# Mutating a nanobody against a shark cysteine proteinase inhibitor

The target was leukocyte cysteine proteinase inhibitor 1-like, from Selachii.

Target sequence: MEPSQCVLGGFGTVQAVSEEIQDLAQKVKPQVESKLNCKLGIFHAISYRSQVVSGMNYTLKVVVGRGDDYIHMNVHQPLACSGDPAKLTGVQAGKKLFDDI

Starting nanobody, numbered sequentially along the chain: EVQLLESGGGEVQPGGSLRLSCAASGFTFSNYIMSWYRQAPGKQREWVSTIYLGGLILYAESVKGRFTISRDNAKNTLYLQMSSLRAEDTAVYYCAKAVVVAPGESVDGDRPYWGQGTLVTVKP

Predicted structure:
Amino acid sequence: MEPSQCVLGGFGTVQAVSEEIQDLAQKVKPQVESKLNCKLGIFHAISYRSQVVSGMNYTLKVVVGRGDDYIHMNVHQPLACSGDPAKLTGVQAGKKLFDDI
Amino acid sequence: EVQLLESGGGEVQPGGSLRLSCAASGFTFSNYIMSWYRQAPGKQREWVSTIYLGGLILYAESVKGRFTISRDNAKNTLYLQMSSLRAEDTAVYYCAKAVVVAPGESVDGDRPYWGQGTLVTVKP
């Protein structure tokens, strides 16, 4: 059994953030700031899960505050051929490093 | 099996210094975010510091400027250098492993783990 197999219709395992996923997080950051009505000085994605859909769904853990302050954010990345940008589809604030995504 | 073994705790006078170590095994140490937490008697466990991959380091406000987190990936060891210690720093200090953070590292059932703790006592 392959340890990194993605489950269709569900989210896969937690993965480390690549440069591409960090770039995705940064592109979505203005939407997070708008939804939370604040500016975020610290904003670094540290882990994520993904789900294959028509495009990709991501759940990202992002360190956002001083200290042990995280958010979990849901992002939909449409298929590249659509031309549509990634969209924030949910945010949960008040998370800790060890809260599951 | 993941193991995190803290050492270096002890008694120290206010203003003194200690260096805590956390020996890690059972996982690819260099791929993981590592943290220090502490728990004083009768209190909830409190975050102290986290070292992220890529060089980001964050500290709790109460320890900023006095504590320094570092890691030695060749020795699979996490460190906390504590200086200017105060009575309120008295606690059991725990090393902690976060869930996977390196590209391509994905393990079913990967979970955060805590060490056994090492006691630091700052005496008046």

All structures and binding outcomes here were predicted by computer, and none was measured.

## 1. T50V

The CDR2 mutation T50V was predicted to be harmful. The binder's Thr50 had only grazed target Leu97, yet with valine the nanobody could not be placed reliably. Valine is close to threonine in size but lacks its hydroxyl, which may have supported the binder's local structure. The starting design remained the template.

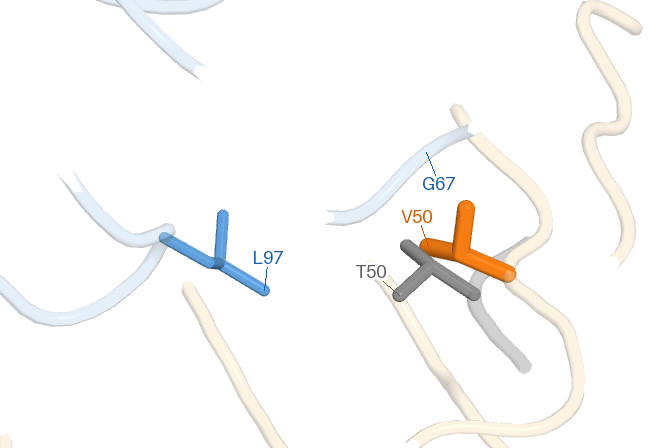
T50V near target Gly67 and Leu97, with the old side chain in gray, the new one in orange and target residues in blue. In every panel, a dashed line is a polar contact in that particular model; only those that persist from model to model count as bonds in the text.

## 2. A98W

In CDR3, A98W was predicted to be harmless, leaving binding about the same. The binder's Ala98 had touched only target Leu97. Tryptophan spread across target Ile46, Ser47, Lys61, Leu97 and Phe98 and formed a hydrogen bond to the Leu97 backbone. The site evidently had room for a large ring, but the added contact brought no clear benefit, and the mutation was not kept.

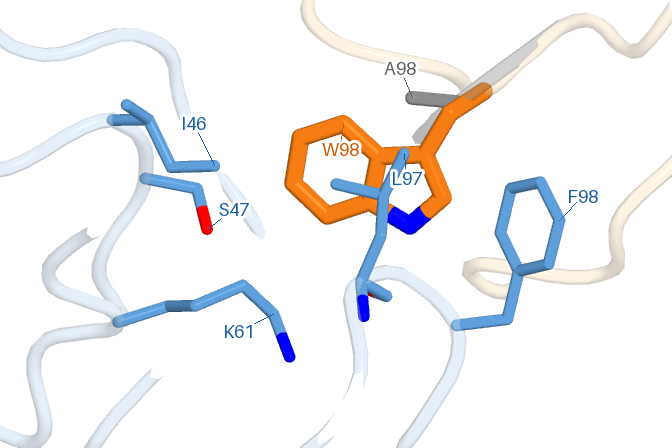
A98W among target Ile46, Ser47, Lys61, Leu97 and Phe98.

## 3. Y52D/S106F/D108L

The combination Y52D/S106F/D108L was predicted to be very harmful. In the template, Tyr52 of CDR2 lay against target Ile46, Val63 and Tyr70, with a hydrogen bond to the last. In CDR3, Ser106 hydrogen-bonded to target Thr13, which Asp108 only brushed. The variant yielded no dependable complex. Placing a charge against a largely hydrophobic patch was a plausible cause, although the three mutations could not be judged separately.

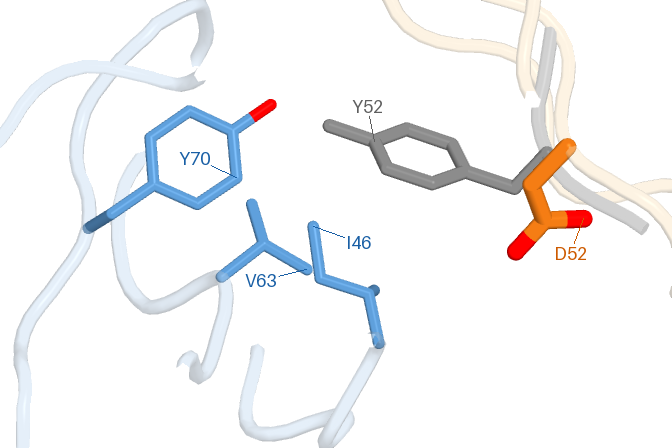
Y52D with target Ile46, Val63 and Tyr70, the variant overlaid on the template's pose.

## 4. L58I

Predicted binding was harmed by L58I in CDR2. The binder's Leu58 had made marginal contact with target Ile42, Val63 and Gly67, whereas the variant's position on the target was uncertain. Isoleucine branches closer to the backbone and may have fitted less easily, but such light contacts did not establish a cause.

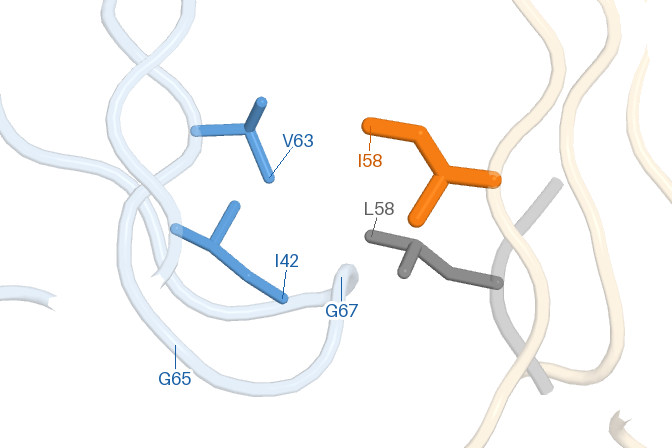
L58I beside target Ile42, Val63, Gly65 and Gly67.

## 5. A98Y

A98Y was predicted to be helpful, and this variant became the template. Where the binder's alanine had reached only target Leu97, tyrosine rested against Ser47, Lys61, Leu97 and Phe98 and hydrogen-bonded to Ser47 and Lys61. The nanobody shifted, and its Ser106 lost the hydrogen bond to target Thr13.

Tryptophan had covered similar ground without a gain. Tyrosine's advantage therefore probably lay in matching a mixed surface, with a ring for the hydrophobic side chains and a hydroxyl for the polar ones.

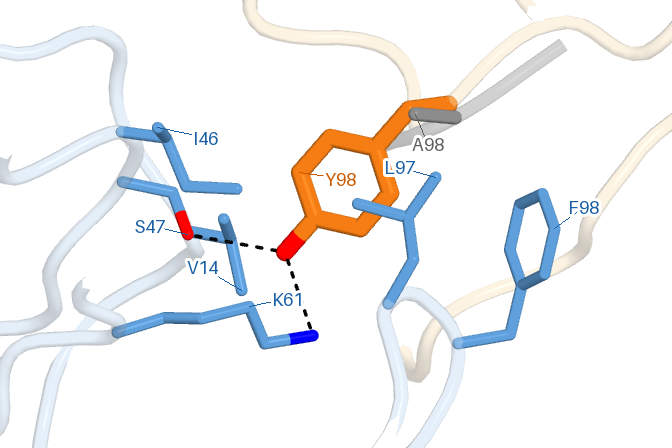
A98Y with target Val14, Ile46, Ser47, Lys61, Leu97 and Phe98.

## 6. P112A

On the new template, the CDR3 mutation P112A was predicted to be harmful. Alanine, like proline, lay against target Phe98, but the binder's Tyr98 lost its hydrogen bond to target Lys61. Proline restricts the backbone, so its removal may have loosened this version of the loop. The template was left unchanged.

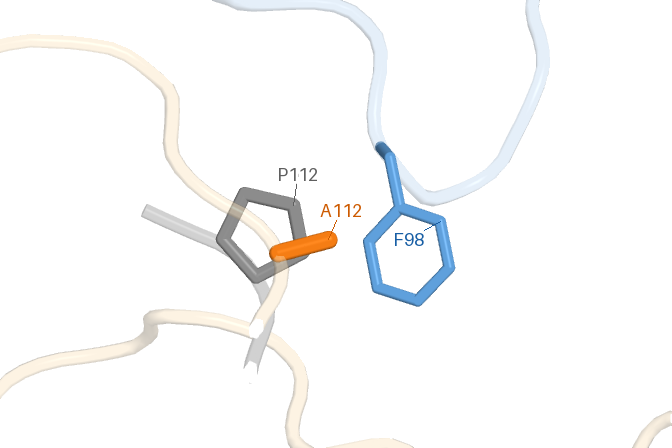
P112A next to target Phe98.

## 7. Y98L

The prediction for Y98L was one of severe harm. Leucine preserved the binder's contacts with target Leu97 and Phe98 but gave up both packing and hydrogen bonding with Ser47 and Lys61. The binder's Tyr52 also stopped packing against target Tyr70. An aliphatic side chain apparently served only the hydrophobic half of the site.

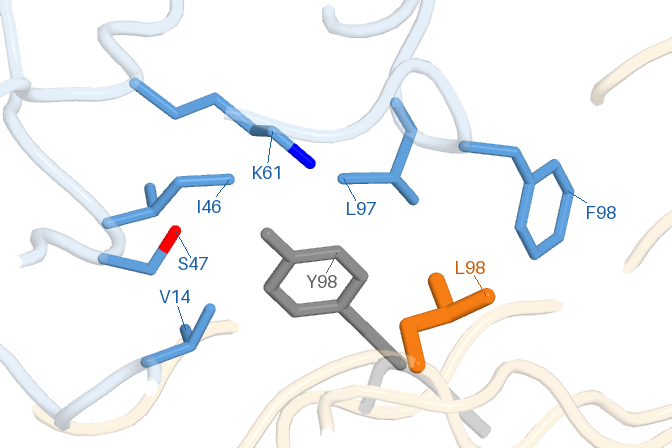
Y98L among target Val14, Ile46, Ser47, Lys61, Leu97 and Phe98.

## 8. Y98I

Y98I was likewise predicted to be very harmful. No trustworthy arrangement of the complex emerged, so the isoleucine's contacts could not be read. Being short and nonpolar, it presumably could not replace the links from the binder's Tyr98 to target Ser47 and Lys61. Tyrosine stayed in the template.

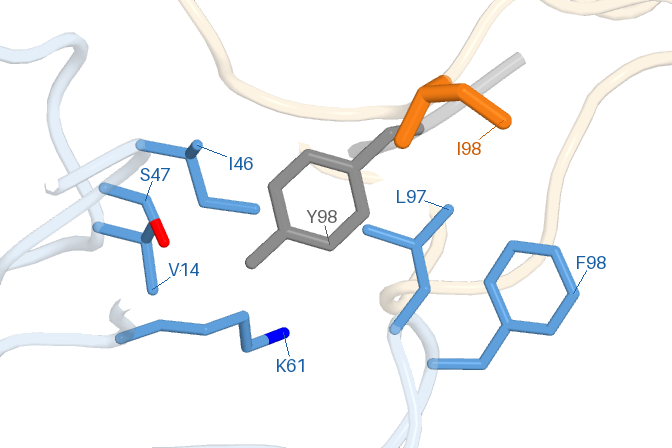
Y98I with target Val14, Ile46, Ser47, Lys61, Leu97 and Phe98.

## 9. V99G/V101P/P112A

Together, the CDR3 mutations V99G/V101P/P112A were predicted to be helpful, and all three entered the template. Binder position 99 had no persistent target contact as either valine or glycine. Pro101 gave up the contact that Val101 had made with target Gln15, while Ala112 stayed against target Phe98. The binder's Tyr98 again lost its hydrogen bond to target Lys61.

These contacts did not explain the gain. Glycine permits backbone angles that valine disfavors and proline fixes others, so the pair may have given the loop a more suitable shape. Their separate effects were unknown, but a mutation that was unfavorable alone, P112A, was accommodated in their company.

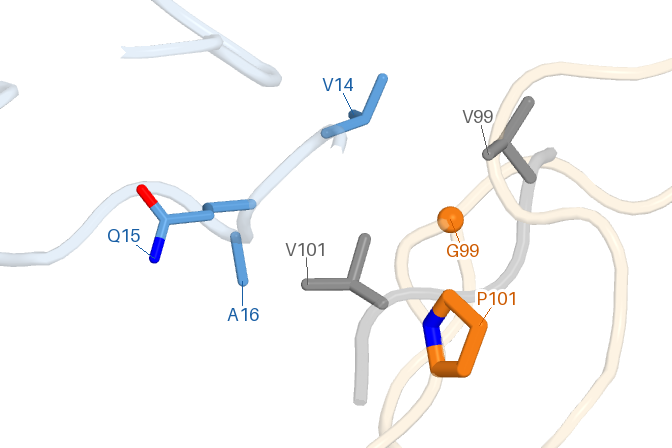
V101P and V99G near target Val14, Gln15 and Ala16.

## 10. Y98F

Removing the tyrosine hydroxyl through Y98F was predicted to be harmful. The template's Tyr98 touched target Ile46, Ser47, Lys61, Leu97 and Phe98, with a hydrogen bond to Ser47. Phenylalanine retained only Ile46, Leu97 and Phe98 as partners. Elsewhere, binder Val100 gained contact with target Ser47, and binder Tyr52 lost its packing against target Tyr70. This comparison isolated the hydroxyl, whose value probably came from engaging the polar edge of the site.

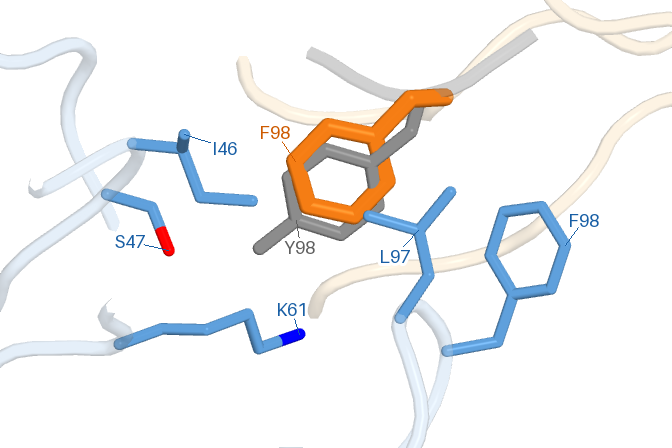
Y98F beside target Ile46, Ser47, Lys61, Leu97 and Phe98.

## 11. Y98R

Y98R was strongly harmful in the prediction. Arginine kept contact with target Leu97 and Phe98 but lost tyrosine's contacts with Ile46, Ser47 and Lys61. The binder's Tyr37, Tyr52 and Leu58 also ceased to pack against target Phe98, Tyr70 and Arg66, respectively. Although arginine can donate hydrogen bonds, it lacks an aromatic ring, and its positive charge may have been unwelcome near target Lys61.

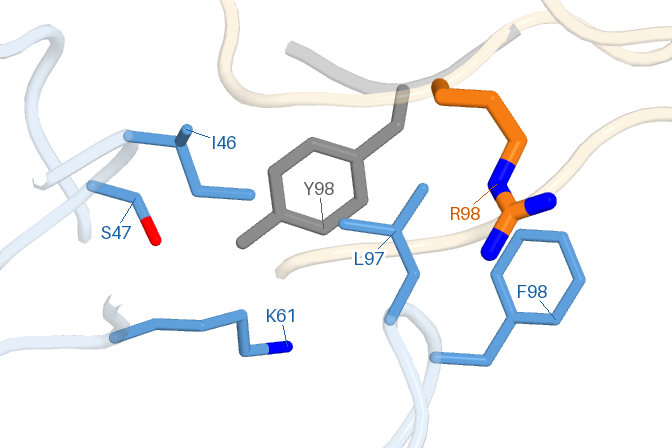
Y98R among target Ile46, Ser47, Lys61, Leu97 and Phe98.

## 12. S35F/Y52L/L56N

Considerable harm was predicted for S35F/Y52L/L56N. In the binder's CDR1, Phe35 pressed against target Leu97, which serine had scarcely reached. In CDR2, Leu52 met target His44 instead of Ile46, Val63 and Tyr70, and Asn56 only skimmed His44, where Leu56 had been well seated.

The nanobody moved, and its Asp110 gained a salt bridge with target Lys61. However, its Tyr37 left target Phe98, and its Leu58 left target Arg66 and Gly67. The lost packing seemed to outweigh the new contacts, though no single mutation could be blamed.

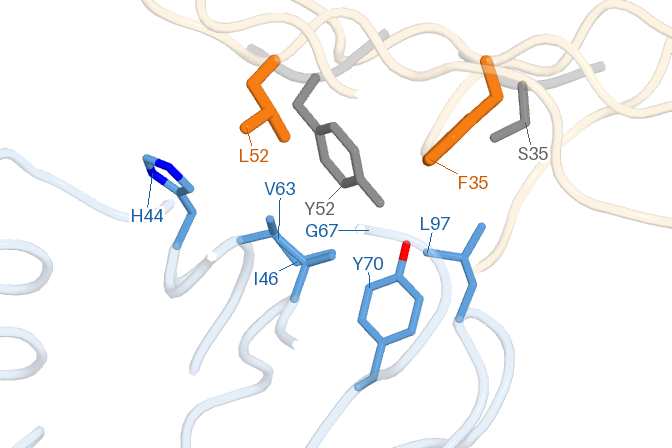
Y52L and S35F with target His44, Ile46, Val63, Gly67, Tyr70 and Leu97.

## 13. M34V/S106P/V107P

M34V/S106P/V107P was predicted to be harmless but offered no clear gain, and it was not carried forward. Binder positions 34 in CDR1 and 106 and 107 in CDR3 made no lasting target contact before or after mutation, which may explain their tolerance. A hydrogen bond appeared between binder Tyr37 and target Asp68 without improving the overall result.

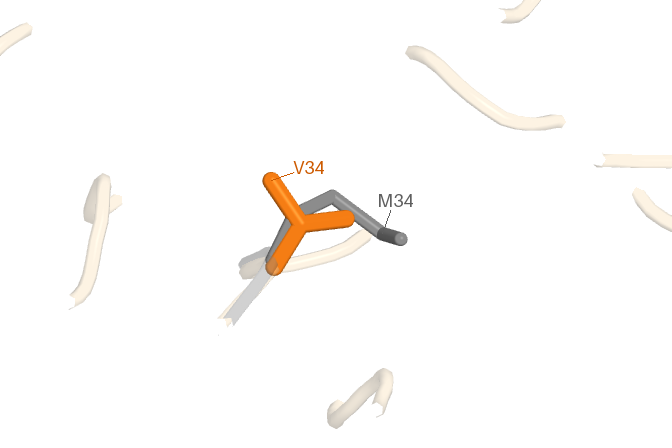
M34V, with no target residue near enough to be shown.

## 14. V100F

Enlarging a CDR3 side chain with V100F was predicted to be harmful. The binder's valine and its replacement both lay against target Val14, Gln15 and Ala16, so the ring found no new partner. Meanwhile, binder Leu58 lost contact with target Arg66. Valine appeared sufficient for this target loop, and extra bulk may have disturbed the fit elsewhere.

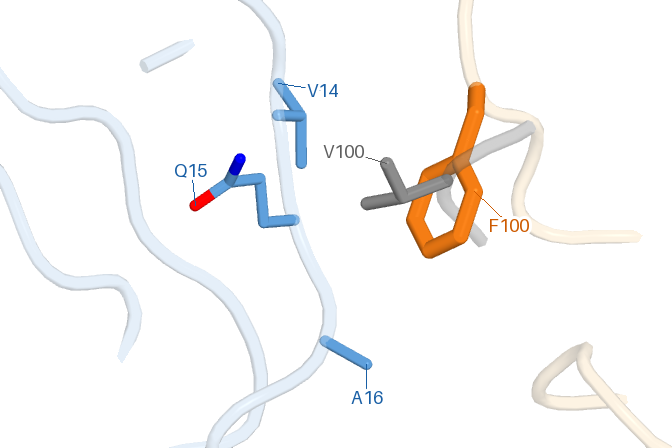
V100F against target Val14, Gln15 and Ala16, with the template overlaid on the variant's pose.

## 15. R111W

R111W, also in CDR3, was predicted to be harmful. The binder's Arg111 had made glancing contact with target Phe98, and tryptophan found no consistent partner. Binder Leu58 also came away from target Ile42, Arg66 and Gly67. The effect was probably indirect, with a change in CDR3 altering how CDR2 sat on the target.

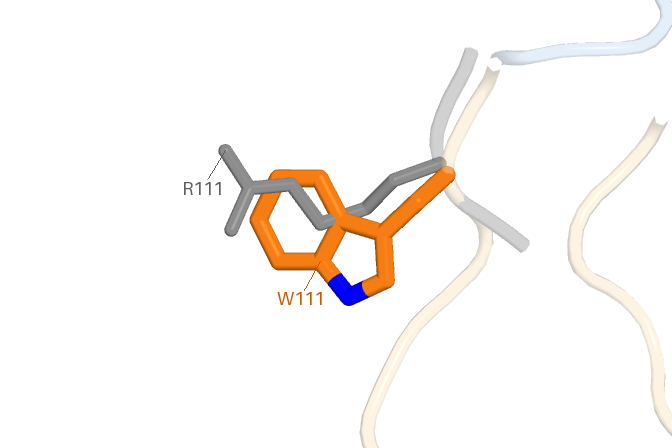
R111W, with no target residue close enough to appear.

## 16. Y52M

The CDR2 mutation Y52M harmed predicted binding and was not kept. Methionine still touched target Val63 and Tyr70 but lost tyrosine's contact with Ile46 and its hydrogen bond to Tyr70. The nanobody shifted, restoring the hydrogen bond from its Tyr98 to target Lys61, while its Leu56 left target His44 and its Leu58 left target Ile42 and Gly67. A flexible hydrophobic chain apparently could not position CDR2 as well as tyrosine did.

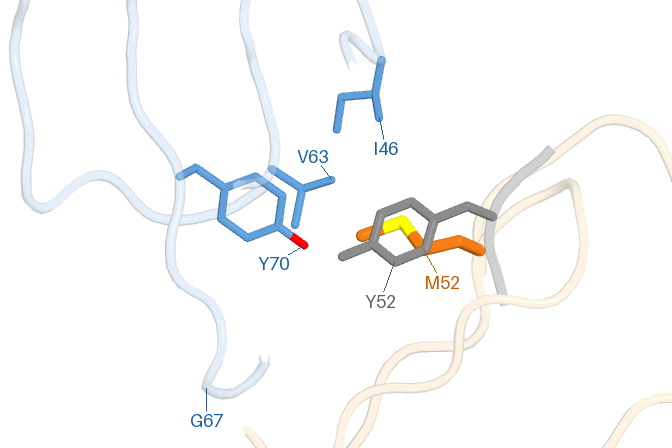
Y52M near target Ile46, Val63, Gly67 and Tyr70.

## The resulting design

The best design was variant 9, which carried A98Y/V99G/V101P/P112A relative to the start. Its predicted binding was far better than that of the starting nanobody, and its interface was modelled with moderate confidence.

Final sequence: EVQLLESGGGEVQPGGSLRLSCAASGFTFSNYIMSWYRQAPGKQREWVSTIYLGGLILYAESVKGRFTISRDNAKNTLYLQMSSLRAEDTAVYYCAKYGVPAPGESVDGDRAYWGQGTLVTVKP

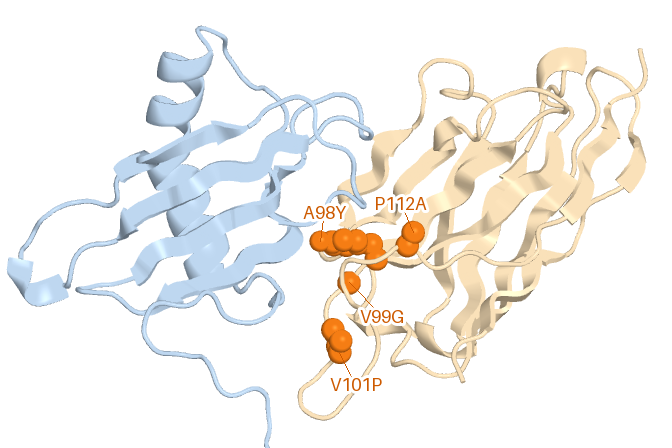
The whole final complex, with the target in pale blue, the binder in pale orange and the side chains that differ from the start as orange spheres.

## What this target wants from a binder

The predictions favored tyrosine at binder positions 98 and 52. Tyr98 spanned target Ile46, Ser47, Lys61, Leu97 and Phe98, hydrogen-bonded to Ser47, and outperformed every alternative tried there. Tyr52 covered target Ile46, Val63 and Tyr70 and hydrogen-bonded to Tyr70. Both sites appeared to suit an aromatic ring with a polar tip.

Mostly hydrophobic binder side chains surrounded these anchors. Tyr37, Ala96, Ala112 and Trp114 gathered around target Phe98, while Ile33 met target Ile46 and Leu56 met target His44. The binder's Trp47 and Leu58 lay on the target loop around Arg66 and Gly67, and its Val100 lay on target Val14 to Ala16. Many of these positions were never varied alone, but the predictions preferred leucine to isoleucine at 58 and valine to phenylalanine at 100. They also favored keeping binder Thr50 and Arg111, and taking Gly99, Pro101 and Ala112 as a set.

The changes to avoid, on this computed evidence, were replacing either anchoring tyrosine, adding a large ring at binder position 100 or 111, and drawing CDR2 away from the target. A new hydrogen bond or salt bridge did not ensure better predicted binding, particularly when existing packing was lost.